# Side-chain replacements in a minibinder against FliL

The target was the flagellar protein FliL.

Target sequence: MRRFALWSTAVLTLWFSTLVQAAEAPDDLLQYIDLKPSFVLNVQSASGKMRYAKIDAAIKVKTRSAAALVEQHMPYVRNIMVMLLSATPGDKLRSVQGREEVRLEALKRIQDFFKKEENRPVADDLLFTAFVVQ

Starting binder sequence: SKLKEIIKLLKKLYDRLKKQPDSPAKRSMMKIAKKNIKRIKAIEDDDSLSDKNFKLVKDKFKKAIKTGDEKDVSDALLSVGMYV

Every structure and every effect on binding described here was predicted by computer, and none was measured.

## Round 1: A25S + E70R

The binder's Ala25 rested on target Leu30, with a hydrogen bond between their backbones. Its Glu70 touched the same leucine, hydrogen-bonded to target Tyr32 and formed a salt bridge with target Lys60.

With A25S + E70R, the binder was predicted to bind far less tightly than the starting design, which remained the incumbent. No reliable binding arrangement emerged. Arginine may have been repelled by the lysine, although its effect could not be separated from the serine's.

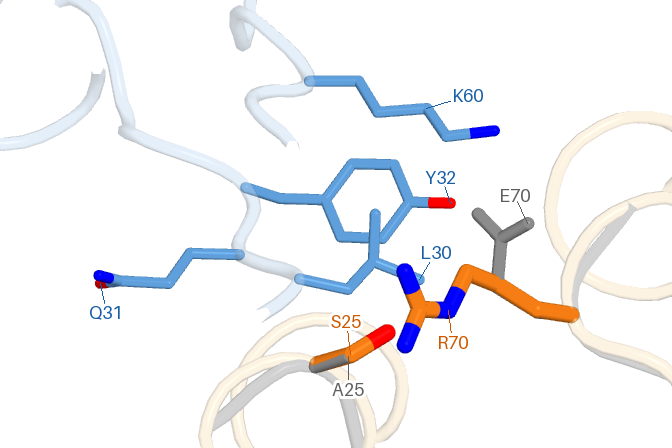
A25S + E70R overlaid on the earlier design's pose near target Leu30, Gln31, Tyr32 and Lys60, with old side chains gray, new ones orange and target residues blue. Only one of the repeated predictions is pictured each time, with dashes for its possible hydrogen bonds; the description keeps to bonds found in a majority of the models.

## Round 2: S74K

Ser74, in the binder's fourth helix, lay against target Tyr32.

The prediction flagged S74K as probably much looser than the incumbent, and it was dropped. The variant could not be placed on FliL with confidence. Perhaps a long, charged side chain did not fit among the neighbors it had in this design.

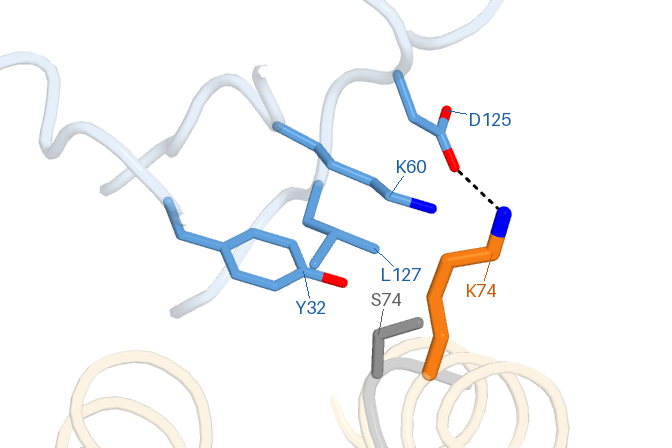
S74K beside target Tyr32, Lys60, Asp125 and Leu127.

## Round 3: M82F

Met82, near the binder's C-terminus, packed against target Arg99, Glu100 and Phe128, and its backbone hydrogen-bonded to that arginine.

Under M82F, predicted binding was far worse, so methionine stayed. The modelled complex was too uncertain to read contacts from. A rigid ring may have been unable to follow a surface that flexible methionine could.

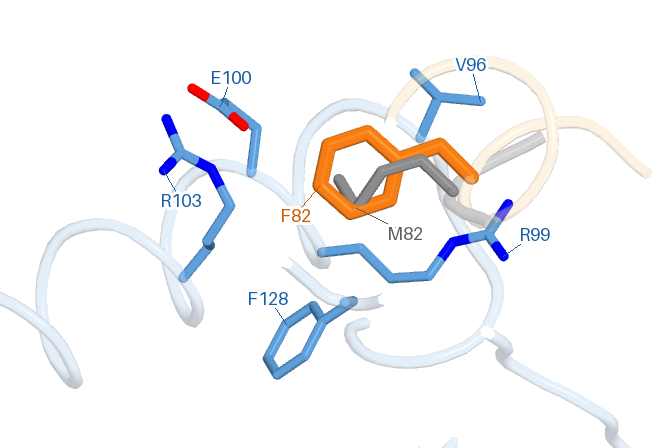
M82F among target Val96, Arg99, Glu100, Arg103 and Phe128.

## Round 4: E70D + S74K

Binder Glu70 and Ser74, a helical turn apart, both met target Tyr32. The glutamate also reached target Leu30 and Lys60.

E70D + S74K was predicted to make a far tighter binder, and the pair entered the incumbent. Asp70 kept the glutamate's interactions and additionally packed against target Tyr32. Lys74 lay along target Tyr32 and Leu127 and formed a salt bridge with target Asp125. Since S74K alone had fared badly, the lysine seemed to need the shorter acid beside it, possibly for room. E70D was never tried alone.

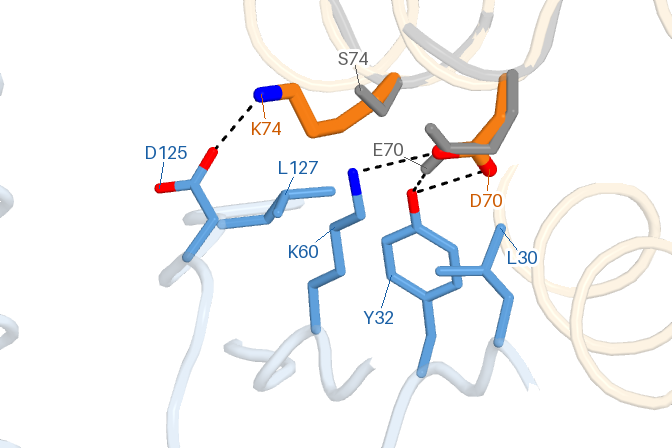
E70D + S74K with target Leu30, Tyr32, Lys60, Asp125 and Leu127.

## Round 5: N53D

The binder was altered by N53D in its third helix, where Asn53 only grazed target Val96.

Its computed grip was thereby greatly loosened, and asparagine was retained. No convincing complex was found, and so faint an original contact did not explain the loss.

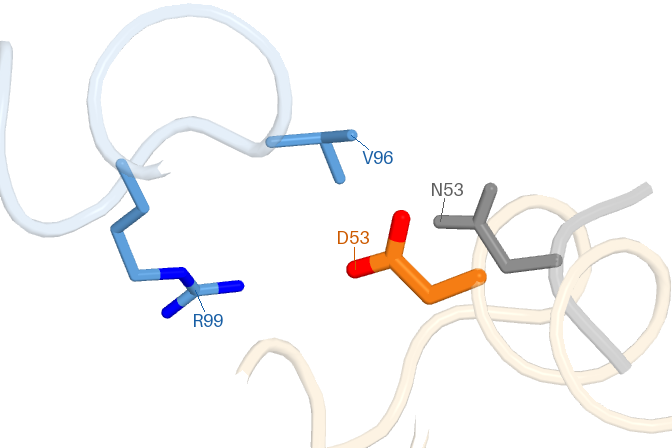
N53D near target Val96 and Arg99.

## Round 6: P24R + L78T

Pro24, in the binder's second helix, sat against target Leu29 and Gln31. Leu78, in its fourth, touched target Arg103, Leu127 and Phe128.

With P24R + L78T, the modelled binder appeared to hold FliL far less tightly, and the incumbent stood. The variant had no dependable position on the target. Threonine may have been too short to cover leucine's patch, or arginine a poor substitute for proline's compact ring.

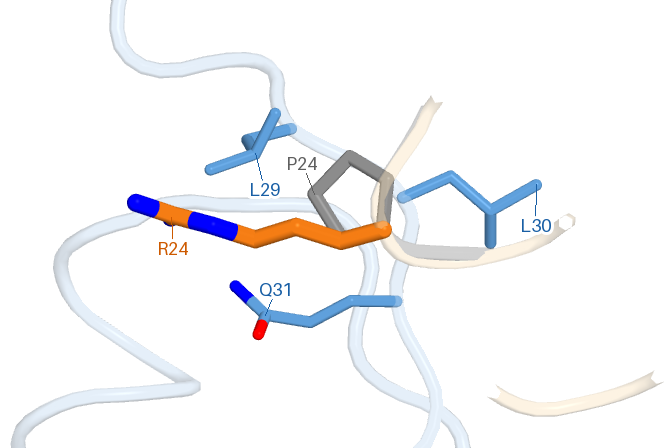
P24R next to target Leu29, Leu30 and Gln31.

## Round 7: I32V

Ile32, in the binder's second helix, leaned on target Thr129.

I32V was flagged in the prediction as probably far looser than the incumbent and was not kept. Where the variant would sit was unclear. Valine is just one carbon smaller, which suggested that this contact needed isoleucine's full reach.

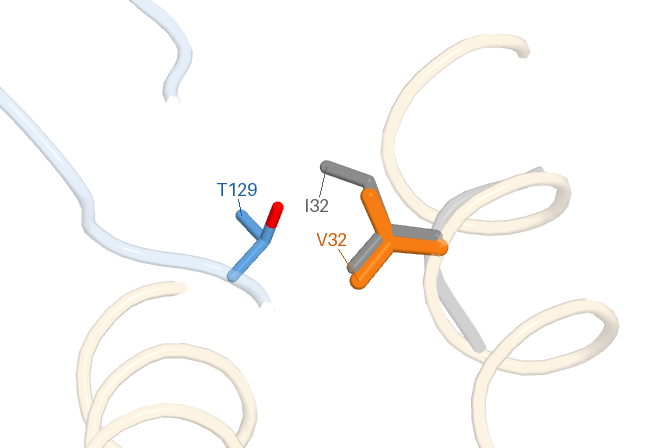
I32V superimposed on the earlier design's pose, beside target Thr129.

## Round 8: K71E

Lys71, in the binder's fourth helix, had no lasting contact with FliL.

Under K71E, computed binding was better, and the replacement was carried forward. Glu71 formed a salt bridge with target Lys60, joining binder Asp70 there. That attraction presumably outweighed the like charges now close together: binder Glu71 with target Asp124, and binder Lys74 with target Lys60.

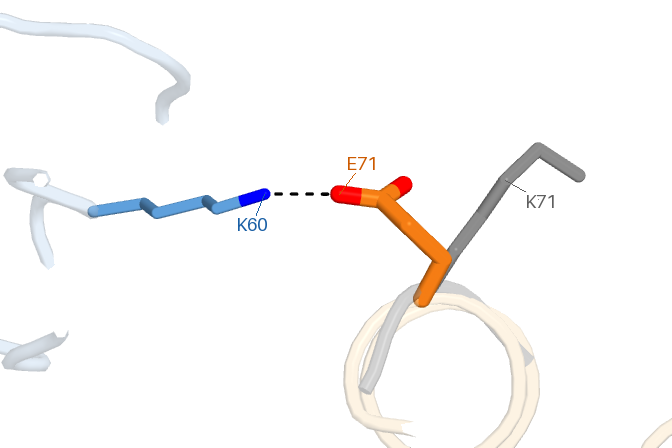
K71E and target Lys60.

## Round 9: R39S + L78I

Arg39, in the binder's second helix, rested on target Ala130, while binder Leu78 covered target Arg103, Leu127 and Phe128.

By prediction, R39S + L78I likely made a much looser binder than the incumbent, and both were discarded. No trustworthy complex resulted. Serine may have given up arginine's packing, and isoleucine, branched near the backbone like the earlier threonine, may have suited the helix less well than leucine. Neither was tested alone.

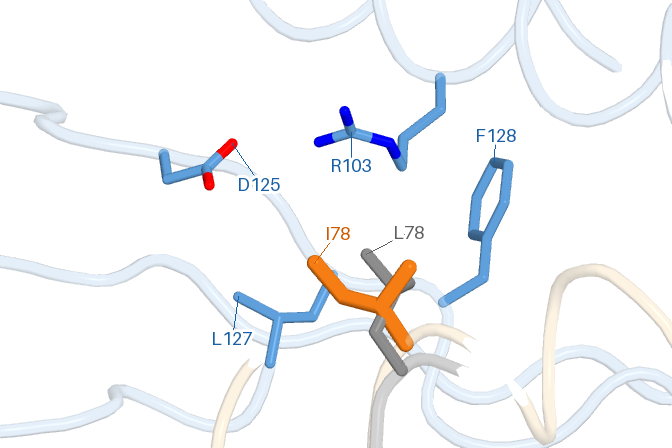
L78I facing target Arg103, Asp125, Leu127 and Phe128.

## Round 10: M29L + L78Q

The binder was altered by M29L + L78Q. Its Met29 had touched target Tyr32 from the second helix, and its Leu78 had met target Arg103, Leu127 and Phe128.

Its predicted grip was thereby tightened, and this variant became the incumbent. Leu29 still packed against target Tyr32, while Gln78 kept target Arg103 and Leu127 but no longer touched Phe128. Leucine may have offered the tyrosine a less mobile partner, and polar glutamine may have suited the arginine's surroundings. The gain could be assigned only to the pair.

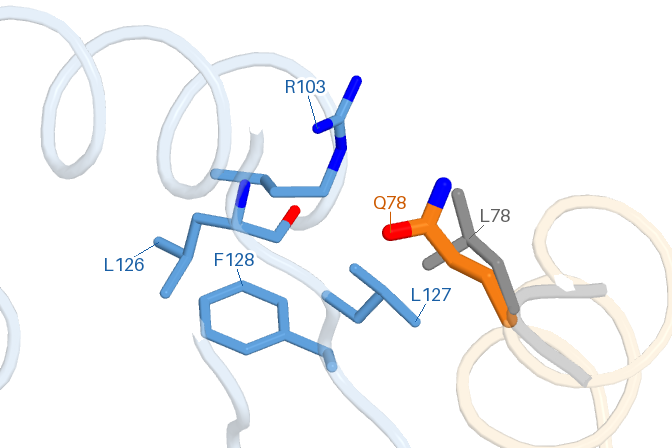
L78Q with target Arg103, Leu126, Leu127 and Phe128.

## Round 11: L29F

The binder's newly installed Leu29 lay against target Tyr32.

With L29F, the binder was expected to bind much less tightly, so leucine stayed. Phe29 still touched the tyrosine, but binder Asp70 lost its hydrogen bond and packing with that residue, along with its salt bridge to target Lys60. The bulky ring probably disturbed a network that methionine and leucine could both accommodate.

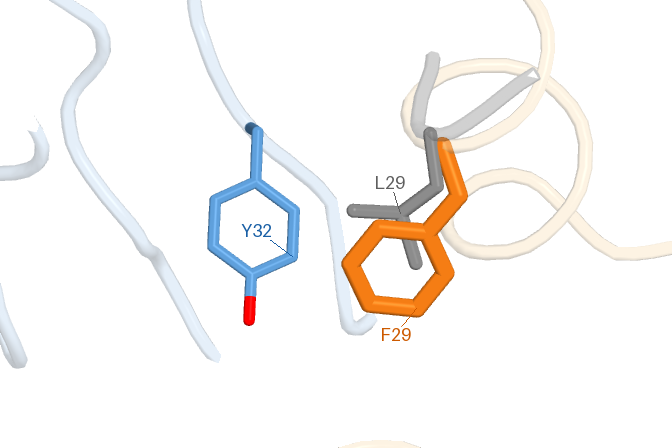
L29F against target Tyr32.

## Round 12: P24Y + Q78W

Binder Pro24 contacted target Leu29 and Gln31, and binder Gln78 contacted target Arg103 and Leu127.

The calculation flagged P24Y + Q78W as probably far looser, leaving the incumbent unchanged. It gave no credible placement for the variant. Either large aromatic side chain could have crowded the interface.

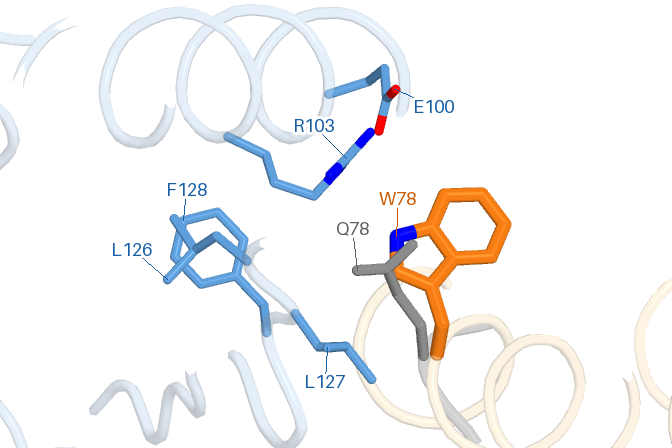
Q78W near target Glu100, Arg103, Leu126, Leu127 and Phe128.

## Round 13: K74L

Binder Lys74 stretched across target Tyr32 and Leu127, close to target Lys60, and paired with target Asp125.

Under K74L, modelled binding was far worse, and lysine was kept. Leu74 preserved the packing but could not form the salt bridge. Binder Asp70 also lost its packing on target Tyr32 and its bridge to Lys60, and binder Gln78 came away from target Arg103. Hydrophobic contact alone seemed insufficient, perhaps because the charged tip helped position the whole helix.

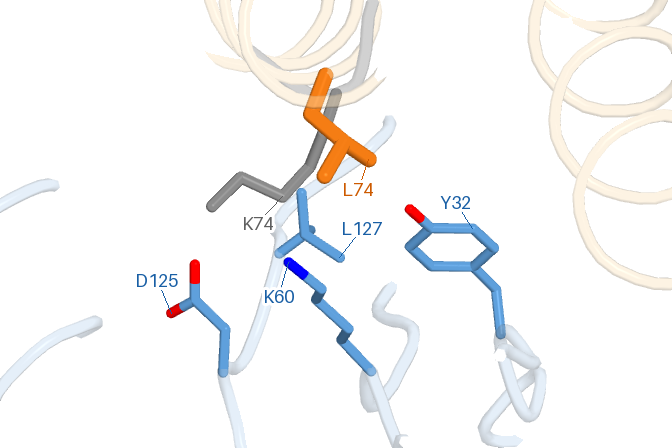
K74L among target Tyr32, Lys60, Asp125 and Leu127.

## Round 14: G81Q + M82Y

Binder Gly81 made a backbone-to-backbone hydrogen bond with Phe131, in a target strand. Its neighbor Met82 lay on target Arg99, Glu100 and Phe128.

G81Q + M82Y was computed to make a far looser binder than the incumbent and was set aside. Gln81 packed against target Thr129 and Ala130, hydrogen-bonded to the target backbone at Thr129 and Phe131, and bonded through its own backbone to target Arg99. Tyr82 touched target Val96, Arg99 and Glu100, hydrogen-bonding to the last.

Elsewhere, binder Asn36 lost its hydrogen bond to the backbone of target Thr129, and binder Arg39 and Gln78 left target Ala130 and Arg103, respectively. Binder Lys31 also came near target Lys36, a like charge. The added bulk apparently made local contacts at the expense of the wider fit.

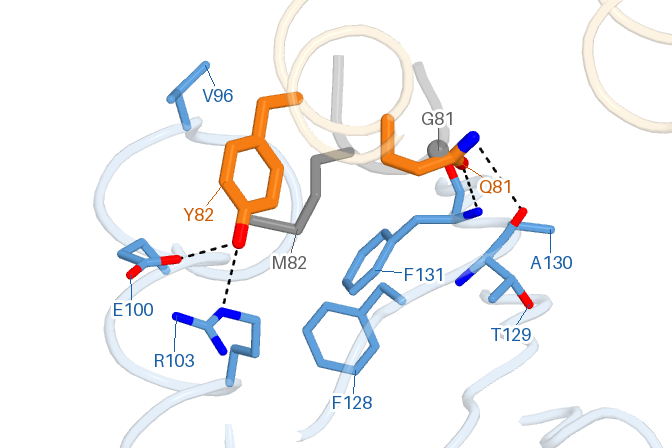
G81Q + M82Y with target Val96, Glu100, Arg103 and Phe128 through Phe131.

## Round 15: M82I

The binder was altered by M82I, replacing the methionine that met target Arg99, Glu100 and Phe128.

Its predicted grip stayed about as it was, and the incumbent kept its place. Ile82 retained the packing on target Arg99 and Phe128 and the backbone hydrogen bond to the arginine, while trading target Glu100 for Val96. Binder Gln78 gained a hydrogen bond to target Arg103. The site seemed to accept aliphatic side chains more readily than aromatic ones.

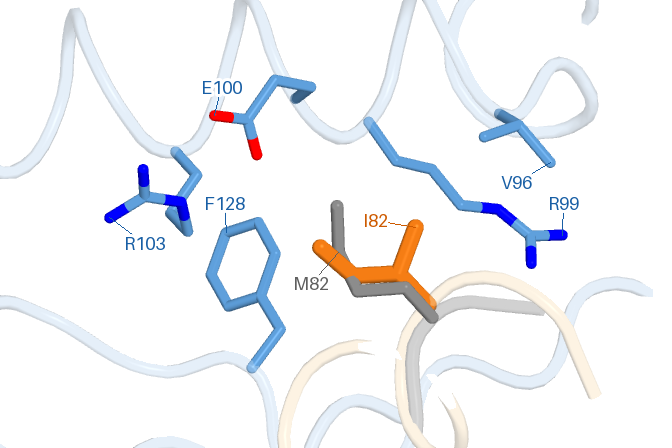
M82I beside target Val96, Arg99, Glu100, Arg103 and Phe128.

## Round 16: P24R + D70P

Binder Pro24 rested on target Leu29 and Gln31. Binder Asp70 touched target Leu30 and Tyr32, hydrogen-bonded to the tyrosine and paired with target Lys60.

With P24R + D70P, the binder was predicted to bind far less tightly, and neither replacement was adopted. Arg24 kept proline's partners, but Pro70 merely brushed target Leu30 and Tyr32. Binder Lys35 gained a salt bridge with target Asp34, while binder Lys31 approached target Lys36. Losing aspartate's polar contacts was a plausible cause, and proline can distort a helix, but the arginine could have contributed too.

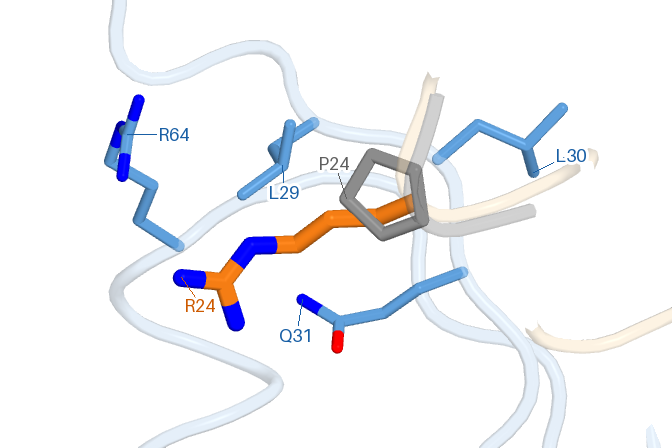
P24R near target Leu29, Leu30, Gln31 and Arg64.

## The final design

The best design came from round 10 and carried M29L + E70D + K71E + S74K + L78Q. It was predicted to bind far better than the starting design, with a confidently modelled interface.

Final binder sequence: SKLKEIIKLLKKLYDRLKKQPDSPAKRSLMKIAKKNIKRIKAIEDDDSLSDKNFKLVKDKFKKAIKTGDDEDVKDALQSVGMYV

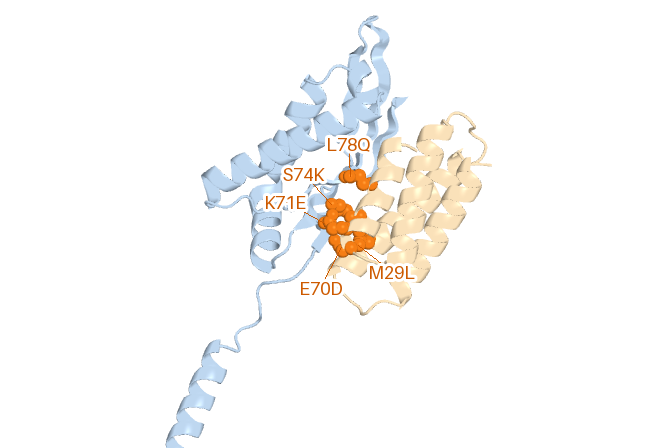
The whole final complex, with FliL pale blue, the binder pale orange and the side chains that differ from the start as orange spheres.

## What FliL wanted from a binder

The predictions favored a close fit around target Tyr32, supported by complementary charges. On the binder, that meant a short acid at 70 and glutamate at 71 for target Lys60, and lysine at 74 for target Asp125, provided Asp70 accompanied it. An aliphatic residue at binder position 29 and the unchanged Ser28 also lay against the tyrosine.

Along target Leu127 to Phe131 and the nearby helix, the favored binder had isoleucine at 32, glutamine at 78 (introduced with Leu29), glycine at 81, and methionine or isoleucine at 82. Its Pro24, Ala25, Asn36, Arg39 and Tyr83 also made contact, though none was varied alone.

The predictions argued against phenylalanine at binder positions 29 or 82, valine at 32, aspartate at 53 and leucine at 74. Less certainly, because the replacements came in pairs, they disfavored removing the acid at 70, enlarging 24 or 81, and placing threonine, isoleucine or tryptophan at 78.